The target is the Tir chaperone protein (CesT) from Variovorax.

Target sequence: MSEARSPWREQFIDLALELRRQAGKPAASFQDAPDAPIGMKFHLDGVLFQVTHLDGTGTAADRFLLRCHFGPMPADQMDDALEQALSLNLGMARSGSGVLGIDESLDHLVYSCFVSLRGATHENISEALGDLARLAHEWRAAHAVTLH

Starting antibody Fv, with heavy chain (HC) and light chain (LC) each numbered sequentially: VH: DVQLQESGPSLVKPSQTLSLTCSVTGDSIIFSPQSWIRKFPGNRLEYMGFVDDDYETYYNPSLKSRISITRDTSKNQYYLDLNSVTTEDTATYYCANKNLKYWGQGTLVTVSA VL: DIVLTQSPATLSVTPGNSVSLSCRASQSVGKRLHWYQQKSHESPRLLIKYAKRRESGIPSRFSGSGSGTDFTLSINSVETEDFGMYFCQQSRGNLITFGGGTKLEIK

The predicted pose of the binder on its target:
Amino acid sequence: MSEARSPWREQFIDLALELRRQAGKPAASFQDAPDAPIGMKFHLDGVLFQVTHLDGTGTAADRFLLRCHFGPMPADQMDDALEQALSLNLGMARSGSGVLGIDESLDHLVYSCFVSLRGATHENISEALGDLARLAHEWRAAHAVTLH
Amino acid sequence: DVQLQESGPSLVKPSQTLSLTCSVTGDSIIFSPQSWIRKFPGNRLEYMGFVDDDYETYYNPSLKSRISITRDTSKNQYYLDLNSVTTEDTATYYCANKNLKYWGQGTLVTVSA
Amino acid sequence: DIVLTQSPATLSVTPGNSVSLSCRASQSVGKRLHWYQQKSHESPRLLIKYAKRRESGIPSRFSGSGSGTDFTLSINSVETEDFGMYFCQQSRGNLITFGGGTKLEIK
Repeated sequence: MSEARSPWREQFIDLALELRRQAGKPAASFQDAPDAPIGMKFHLDGVLFQVTHLDGTGTAADRFLLRCHFGPMPADQMDDALEQALSLNLGMARSGSGVLGIDESLDHLVYSCFVSLRGATHENISEALGDLARLAHEWRAAHAVTLH
Repeated sequence: DVQLQESGPSLVKPSQTLSLTCSVTGDSIIFSPQSWIRKFPGNRLEYMGFVDDDYETYYNPSLKSRISITRDTSKNQYYLDLNSVTTEDTATYYCANKNLKYWGQGTLVTVSA
Repeated sequence: DIVLTQSPATLSVTPGNSVSLSCRASQSVGKRLHWYQQKSHESPRLLIKYAKRRESGIPSRFSGSGSGTDFTLSINSVETEDFGMYFCQQSRGNLITFGGGTKLEIK
């Protein structure tokens, strides 16, 4: 297991390419570096998702990072948006899911969680993405956020 | 802790290409756009452009025919190439993330014959 | 291009006194105006984003105000570590521009 691409890395690649295909994006390939992070992005219902396999050979290889961009922080309503994001975080913590945070490079509100590759199928992952997309749209509507 | 560090030559001759590397540690650049900024003698700051996570670029129109910003996510690095430099390109060059919160330490590049 | 005009160019102050630095934009940037401090031999440090939002770790003596074209950075009770250059920066579009800077120096 020490030098070859793990079965988890291959399962992640297959899952990510299928999610991308379902989102209507053209086929893509990864430059493979077994030790380095690899990632892919796509849109579902106008919501940006990023999936990353951080560790192709280490102890976290059986999971990937999922990031869902709720949208840009609304500069004119920043206080209200931050308060509602904190309230939503508290609710999400009760279900044992990920967290909302601000991606400092983009100033986006982003939901981030690790997802197990154990038993992951494109069907059950697509359902979770759909649920997150609905939450993202609700947040956008509450703060008059538009995608430009 | 995210850290950015510029590297490259400190002296470049006129008409040559200025090539700089930004090395990022503490986070992956896979998801994040990365920028270059320069500060001229006299404290004037100029935004040069960015490359994003889809390898799309934005360049300051004043530089667009001379500038190239590229990246290599396997090395967690991104690069600046500025062609056909003149002495007016003498500046301190900074790499930074797109929203300009994290900056490298800066590297002085002098363009002189 | 959106031109940012900072004034004054140099501001001399005795530590303990308060100051205000001005930034005026040639066209509206809404609240997409940010403030940086740069000391000698250091990279710029983000102080205030979106006109008034203080970055984590920035002392409460720094505050920002304004919207549209006229913006102010205020420093209550200037301390000796506050001396240096201050720049405003706008992010309305992809072409980011900076003001010419205000040098804050000891009187």

All structures and outcomes here are computed rather than measured, with the effect of each replacement inferred from a prediction of the complex.

The first trial makes the replacement HC D54A, in CDR-H2. On this prediction, it would make binding weaker than in the starting design. Alanine removes a negative charge and most of the side chain, but neither version settles into a reliable position on the target, so there are no contacts to explain the result. The starting design remains the current lead.

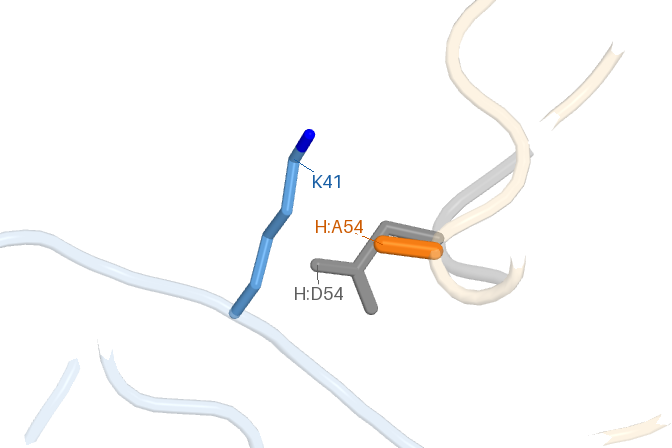
HC D54A near target K41, with the old binder laid onto the new pose, the old side chain in gray, the new one in orange and the target's residue in blue. In every panel, a dashed line is a polar contact in that particular model; the text follows the consensus of the predictions, so the two can differ.

Trial 2 tests LC R53H, in CDR-L2. Per the model, binding moves downward relative to the current lead. Histidine is shorter than arginine and mostly uncharged at neutral pH, so reach and charge both change. With the docking uncertain before and after, neither can be tied to the decline. LC R53 stays.

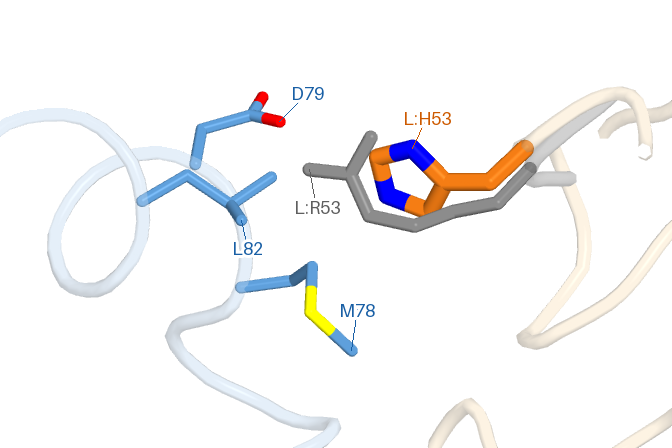
LC R53H with target M78, D79 and L82.

Trial 3 combines HC F31I and HC S32V in CDR-H1 with HC K101P in CDR-H3. With these replacements, the antibody likely ranks below the current lead as a binder. Together they put branched aliphatic side chains in place of an aromatic ring and a hydroxyl, and exchange a positive charge for a proline that restricts the backbone. The complex is still poorly defined, and no single change can be blamed. All three are dropped.

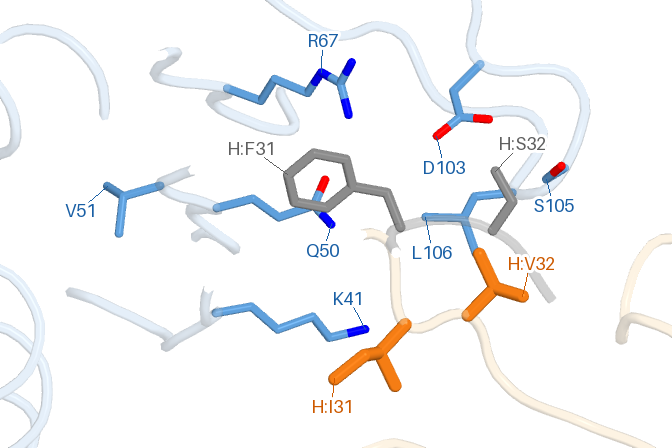
HC F31I and HC S32V with target K41, Q50, V51, R67, D103, S105 and L106.

Trial 4 makes HC P33Y, in CDR-H1. In the prediction, this variant looks like a better binder than the current lead. Where the proline version has no dependable placement, the antibody now docks in a defined way: HC Y33 rests against target L106 and forms a backbone hydrogen bond with target S105, both in a loop. Tyrosine offers a broad ring for a leucine to lie against, and removing proline frees the backbone and restores its amide hydrogen. Either effect may help the two loops fit together. This variant becomes the current lead.

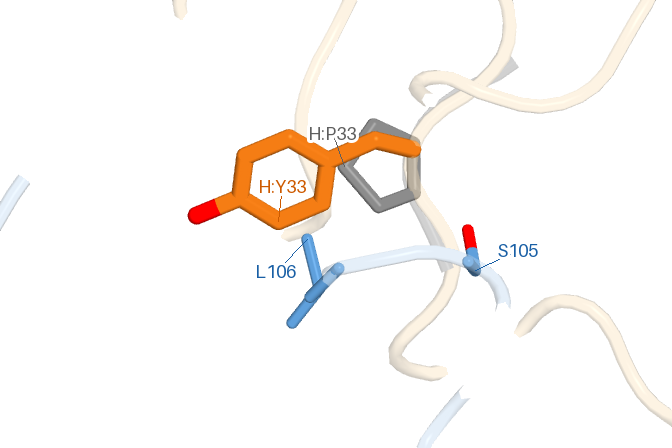
HC P33Y with target S105 and L106.

Trial 5 tests LC K31R, in CDR-L1. On this prediction, the replacement would make binding much weaker. The lysine only grazes A75 and D76 in a target loop, yet with arginine the model can no longer place the antibody reliably. The positive charge is kept, and such faint contacts do not explain so large a loss. Even a conservative replacement at the edge of an interface needs checking. LC K31 is retained.

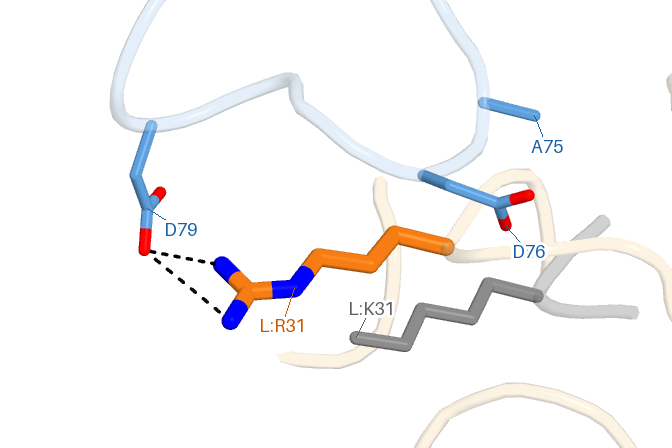
LC K31R with target A75, D76 and D79.

Trial 6 returns to CDR-H2 with HC D54N. Per the model, binding falls relative to the current lead. The aspartate forms a salt bridge with K41 on a target strand, whereas asparagine makes no consistent contact, and HC F31 also loses touch with target V51. Asparagine has nearly the shape of aspartate but lacks its charge. Since alanine also fared worse here, the negative charge is probably what this position contributes. HC D54 stays.

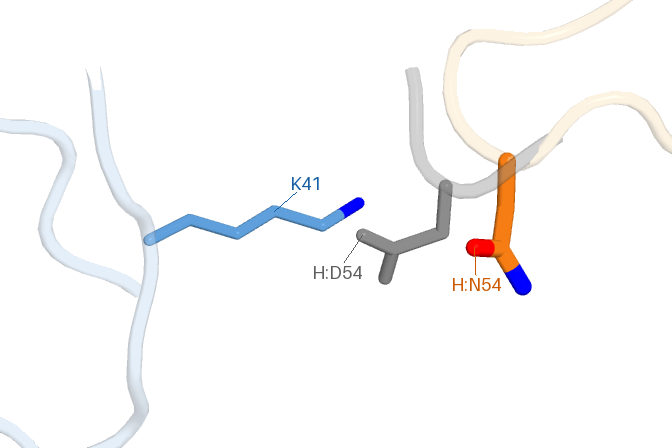
HC D54N with target K41.

Trial 7 makes HC K101E, in CDR-H3. With it, the antibody likely ranks far below the current lead as a binder. The lysine lies against target E104 and forms a salt bridge with it; with glutamate, the defined docking disappears. Reversing the charge plausibly turns attraction into repulsion, in a stretch of the target that also carries the acidic D103 and D107. The replacement is discarded.

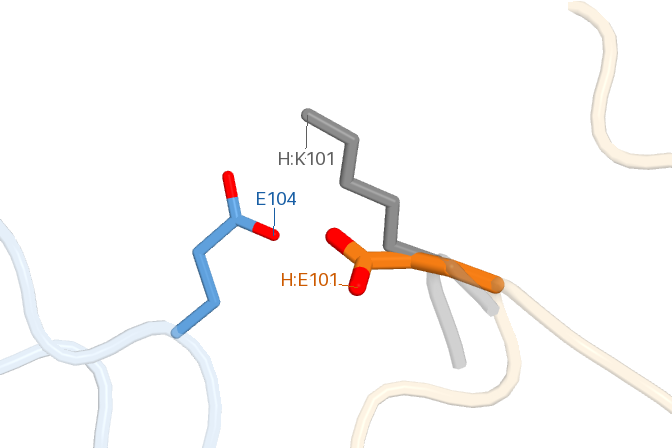
HC K101E with target E104.

Trial 8 tests HC F31W, in CDR-H1. As modelled, the variant looks like a better binder than the current lead. The phenylalanine lies across target strand residues G39, M40, K41, Q50 and V51. Tryptophan keeps these contacts except for V51 and adds a hydrogen bond to target T52. Elsewhere, HC D53 stops packing against target K41, and HC T73 loses a hydrogen bond to target Q31.

A glycine in a strand leaves room for a flat ring to approach closely, and tryptophan brings both a wider ring and an NH group that can donate a hydrogen bond. That combination seems to outweigh the losses. HC W31 joins HC Y33 in the current lead.

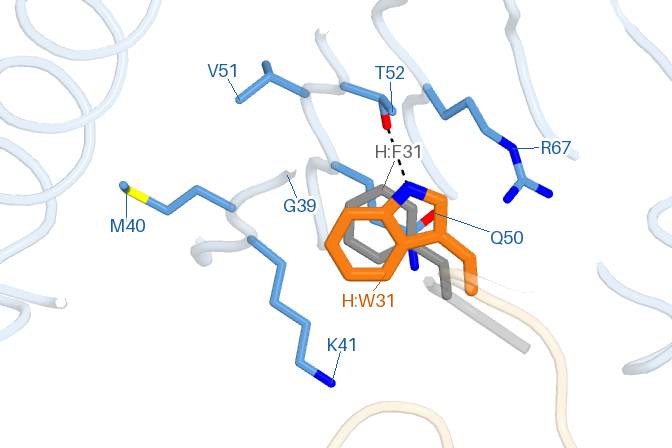
HC F31W with target G39, M40, K41, Q50, V51, T52 and R67.

Trial 9 combines HC N99L and HC Y102R in CDR-H3 with LC R53Y in CDR-L2. On this prediction, the set would make binding stronger. HC N99 touches target S105 and hydrogen bonds to target D107 and the backbone of target E104. Leucine gives up those bonds and instead fits against all three residues. At HC 102, arginine keeps the tyrosine's packing against target E104 but turns its hydrogen bond into a salt bridge. LC R53 touches M78 and forms a salt bridge with D79 on a target helix, while tyrosine lies against both without the charge pairing.

Nearby, HC Y33 gains packing against target S105 and shows its backbone hydrogen bond to that residue again, while HC K101 no longer packs against target E104. An added positive charge should suit the acidic loop, and leucine and tyrosine may cover the surface well enough to make up for the lost polar bonds. The gain belongs to the set, however, and cannot be assigned to any one member. All three enter the current lead.

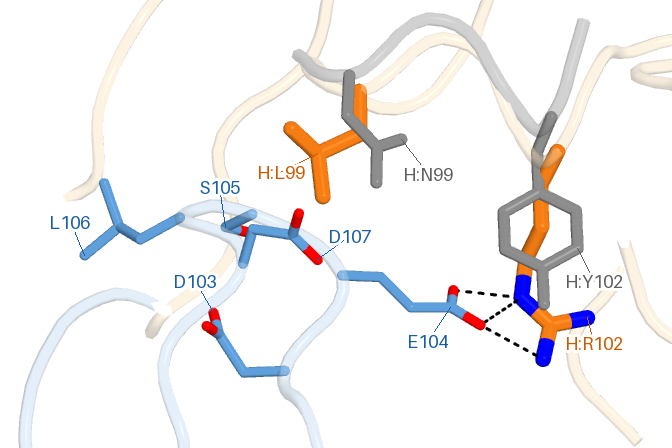
HC N99L and HC Y102R with target D103, E104, S105, L106 and D107.

Trial 10 makes LC Y50P, in CDR-L2. Per the model, binding moves downward from the current lead. The tyrosine spans target A75, M78 and D107 and hydrogen bonds to D107, linking the helix region to the acidic stretch held by CDR-H3. Proline only brushes A75, and HC R102 also loses its packing against target E104. Proline has neither the reach nor the hydroxyl for this bridging role, which probably accounts for the decline. LC Y50 stays.

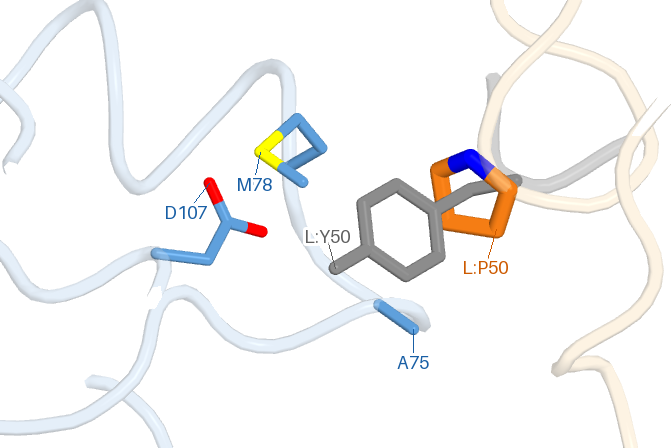
LC Y50P with target A75, M78 and D107.

Trial 11 tests LC R92E, in CDR-L3. With it, the antibody likely ranks alongside the current lead as a binder. Neither side chain engages the target consistently, and although HC K101 regains its packing against target E104, that brings no clear benefit. The contrast with HC K101E suggests that a charge reversal matters far more when the residue has a partner across the interface. The current lead is unchanged.

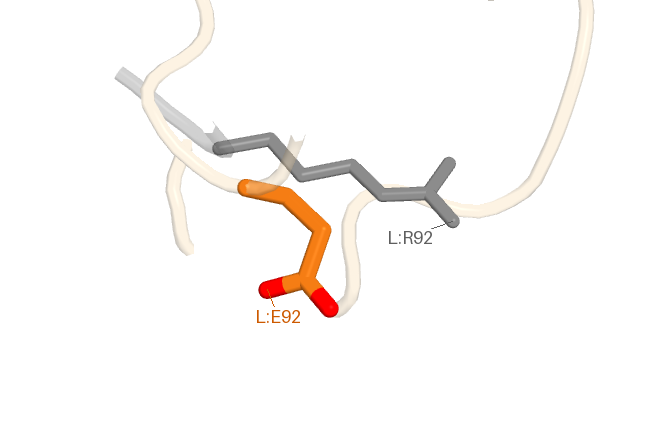
LC R92E, with no target residue close enough to be drawn.

Trial 12 combines HC L99N in CDR-H3, LC K31Y in CDR-L1 and LC R54L in CDR-L2. In the prediction, this variant looks like a worse binder than the current lead. Returning to asparagine at HC 99 restores the hydrogen bonds to target D107 and the E104 backbone, but gives up packing against S105 and D107. HC N97 meanwhile loses its own hydrogen bond to the E104 backbone. LC Y31 touches target D76 as the lysine does, and LC 54 has no lasting contact in either form.

The result is consistent with leucine fitting better at HC 99, but the two LC replacements each remove a positive charge facing or near a largely acidic site, so the cause is unresolved. None of the three is kept.

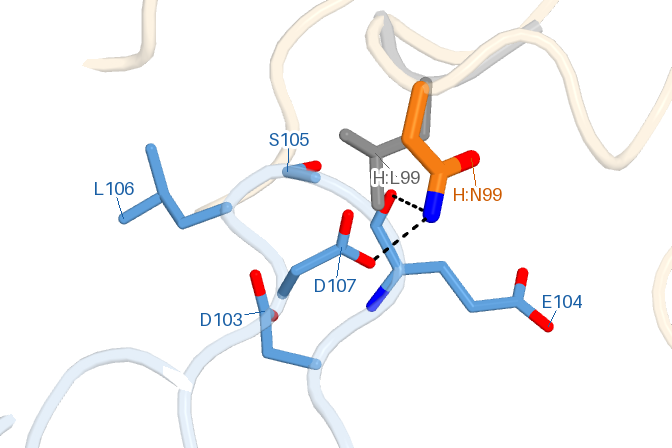
HC L99N with target D103, E104, S105, L106 and D107.

Trial 13 makes LC E55M, in CDR-L2. On this prediction, binding would be essentially no different. Neither glutamate nor methionine holds a contact with the target, so the added hydrophobic surface apparently has nothing on the target to bury itself against. The current lead keeps LC E55.

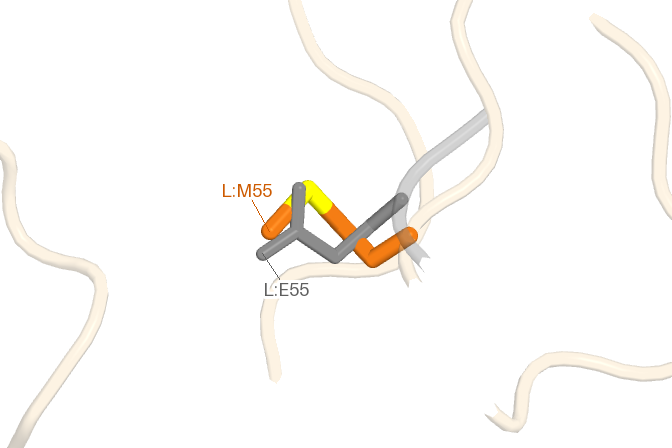
LC E55M, with no target residue close enough to be drawn.

Trial 14 combines LC K31Y, LC Y50P and LC G93S, one in each LC CDR. Per the model, binding drops far below that of the current lead. LC Y31 keeps the contact with target D76, and LC 93 stays out of steady reach of the target as either glycine or serine. LC P50 rests against target A75 but loses the tyrosine's contacts with M78 and D107, including the hydrogen bond. Because LC Y50P is unfavorable alone, it probably contributes, though the contacts do not show why the combination fares so much worse. The set is discarded.

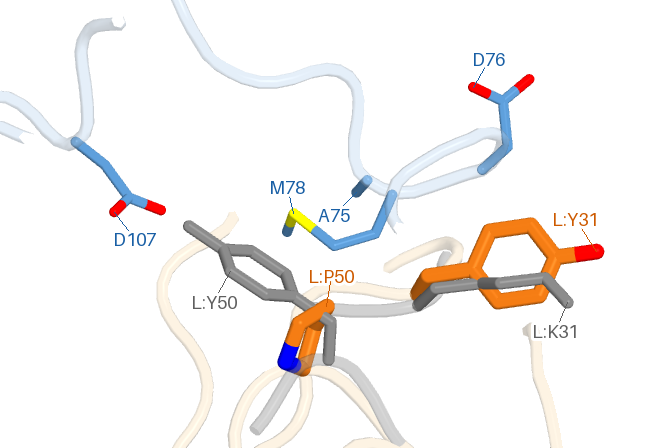
LC Y50P and LC K31Y with target A75, D76, M78 and D107.

The best design overall is the one from trial 9, carrying HC F31W, HC P33Y, HC N99L, HC Y102R and LC R53Y. It is predicted to bind far better than the starting design, with moderate confidence in the modelled interface.

Final sequence: VH: DVQLQESGPSLVKPSQTLSLTCSVTGDSIIWSYQSWIRKFPGNRLEYMGFVDDDYETYYNPSLKSRISITRDTSKNQYYLDLNSVTTEDTATYYCANKLLKRWGQGTLVTVSA VL: DIVLTQSPATLSVTPGNSVSLSCRASQSVGKRLHWYQQKSHESPRLLIKYAKYRESGIPSRFSGSGSGTDFTLSINSVETEDFGMYFCQQSRGNLITFGGGTKLEIK

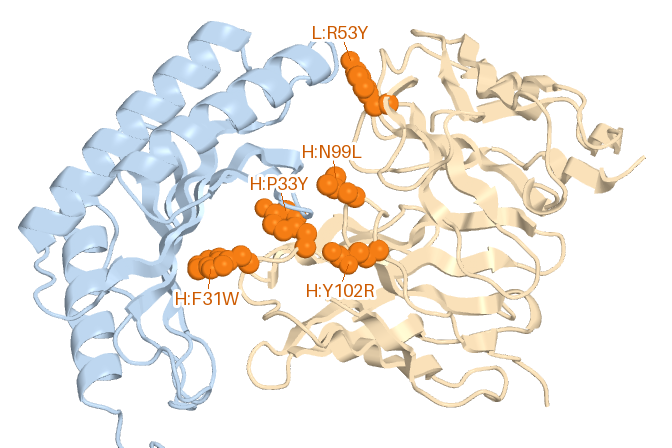
The whole final complex, with the target in pale blue, the binder in pale orange and the side chains that differ from the start as orange spheres.

The predictions favor a binder that covers three parts of this target. On the strands, they favor a large aromatic at HC 31, with tryptophan lying over target G39, M40, K41 and Q50 and hydrogen bonding to T52, while HC I30 rests against target I38 and T52. Acidic side chains suit target K41, which forms salt bridges with HC D53 and HC D54.

Along target E104 to D107, they favor tyrosine at HC 33 against S105 and L106, and positive charge facing E104, supplied by HC K101 and HC R102. HC L99 and the hydrogen bond from HC N97 to the target's backbone complete this patch. Around the target helix, they favor LC Y50 reaching from A75 and M78 to D107, with LC Y53 against M78 and D79 and LC K31 beside D76. The support for HC L99, HC R102 and LC Y53 comes only from combined replacements.

The predictions argue against neutralizing HC D54, making HC 101 acidic, placing proline at HC 33 or LC 50, and exchanging LC K31 for arginine. The replacements at LC 55 and LC 92, which lie clear of the target, offer no predicted gain.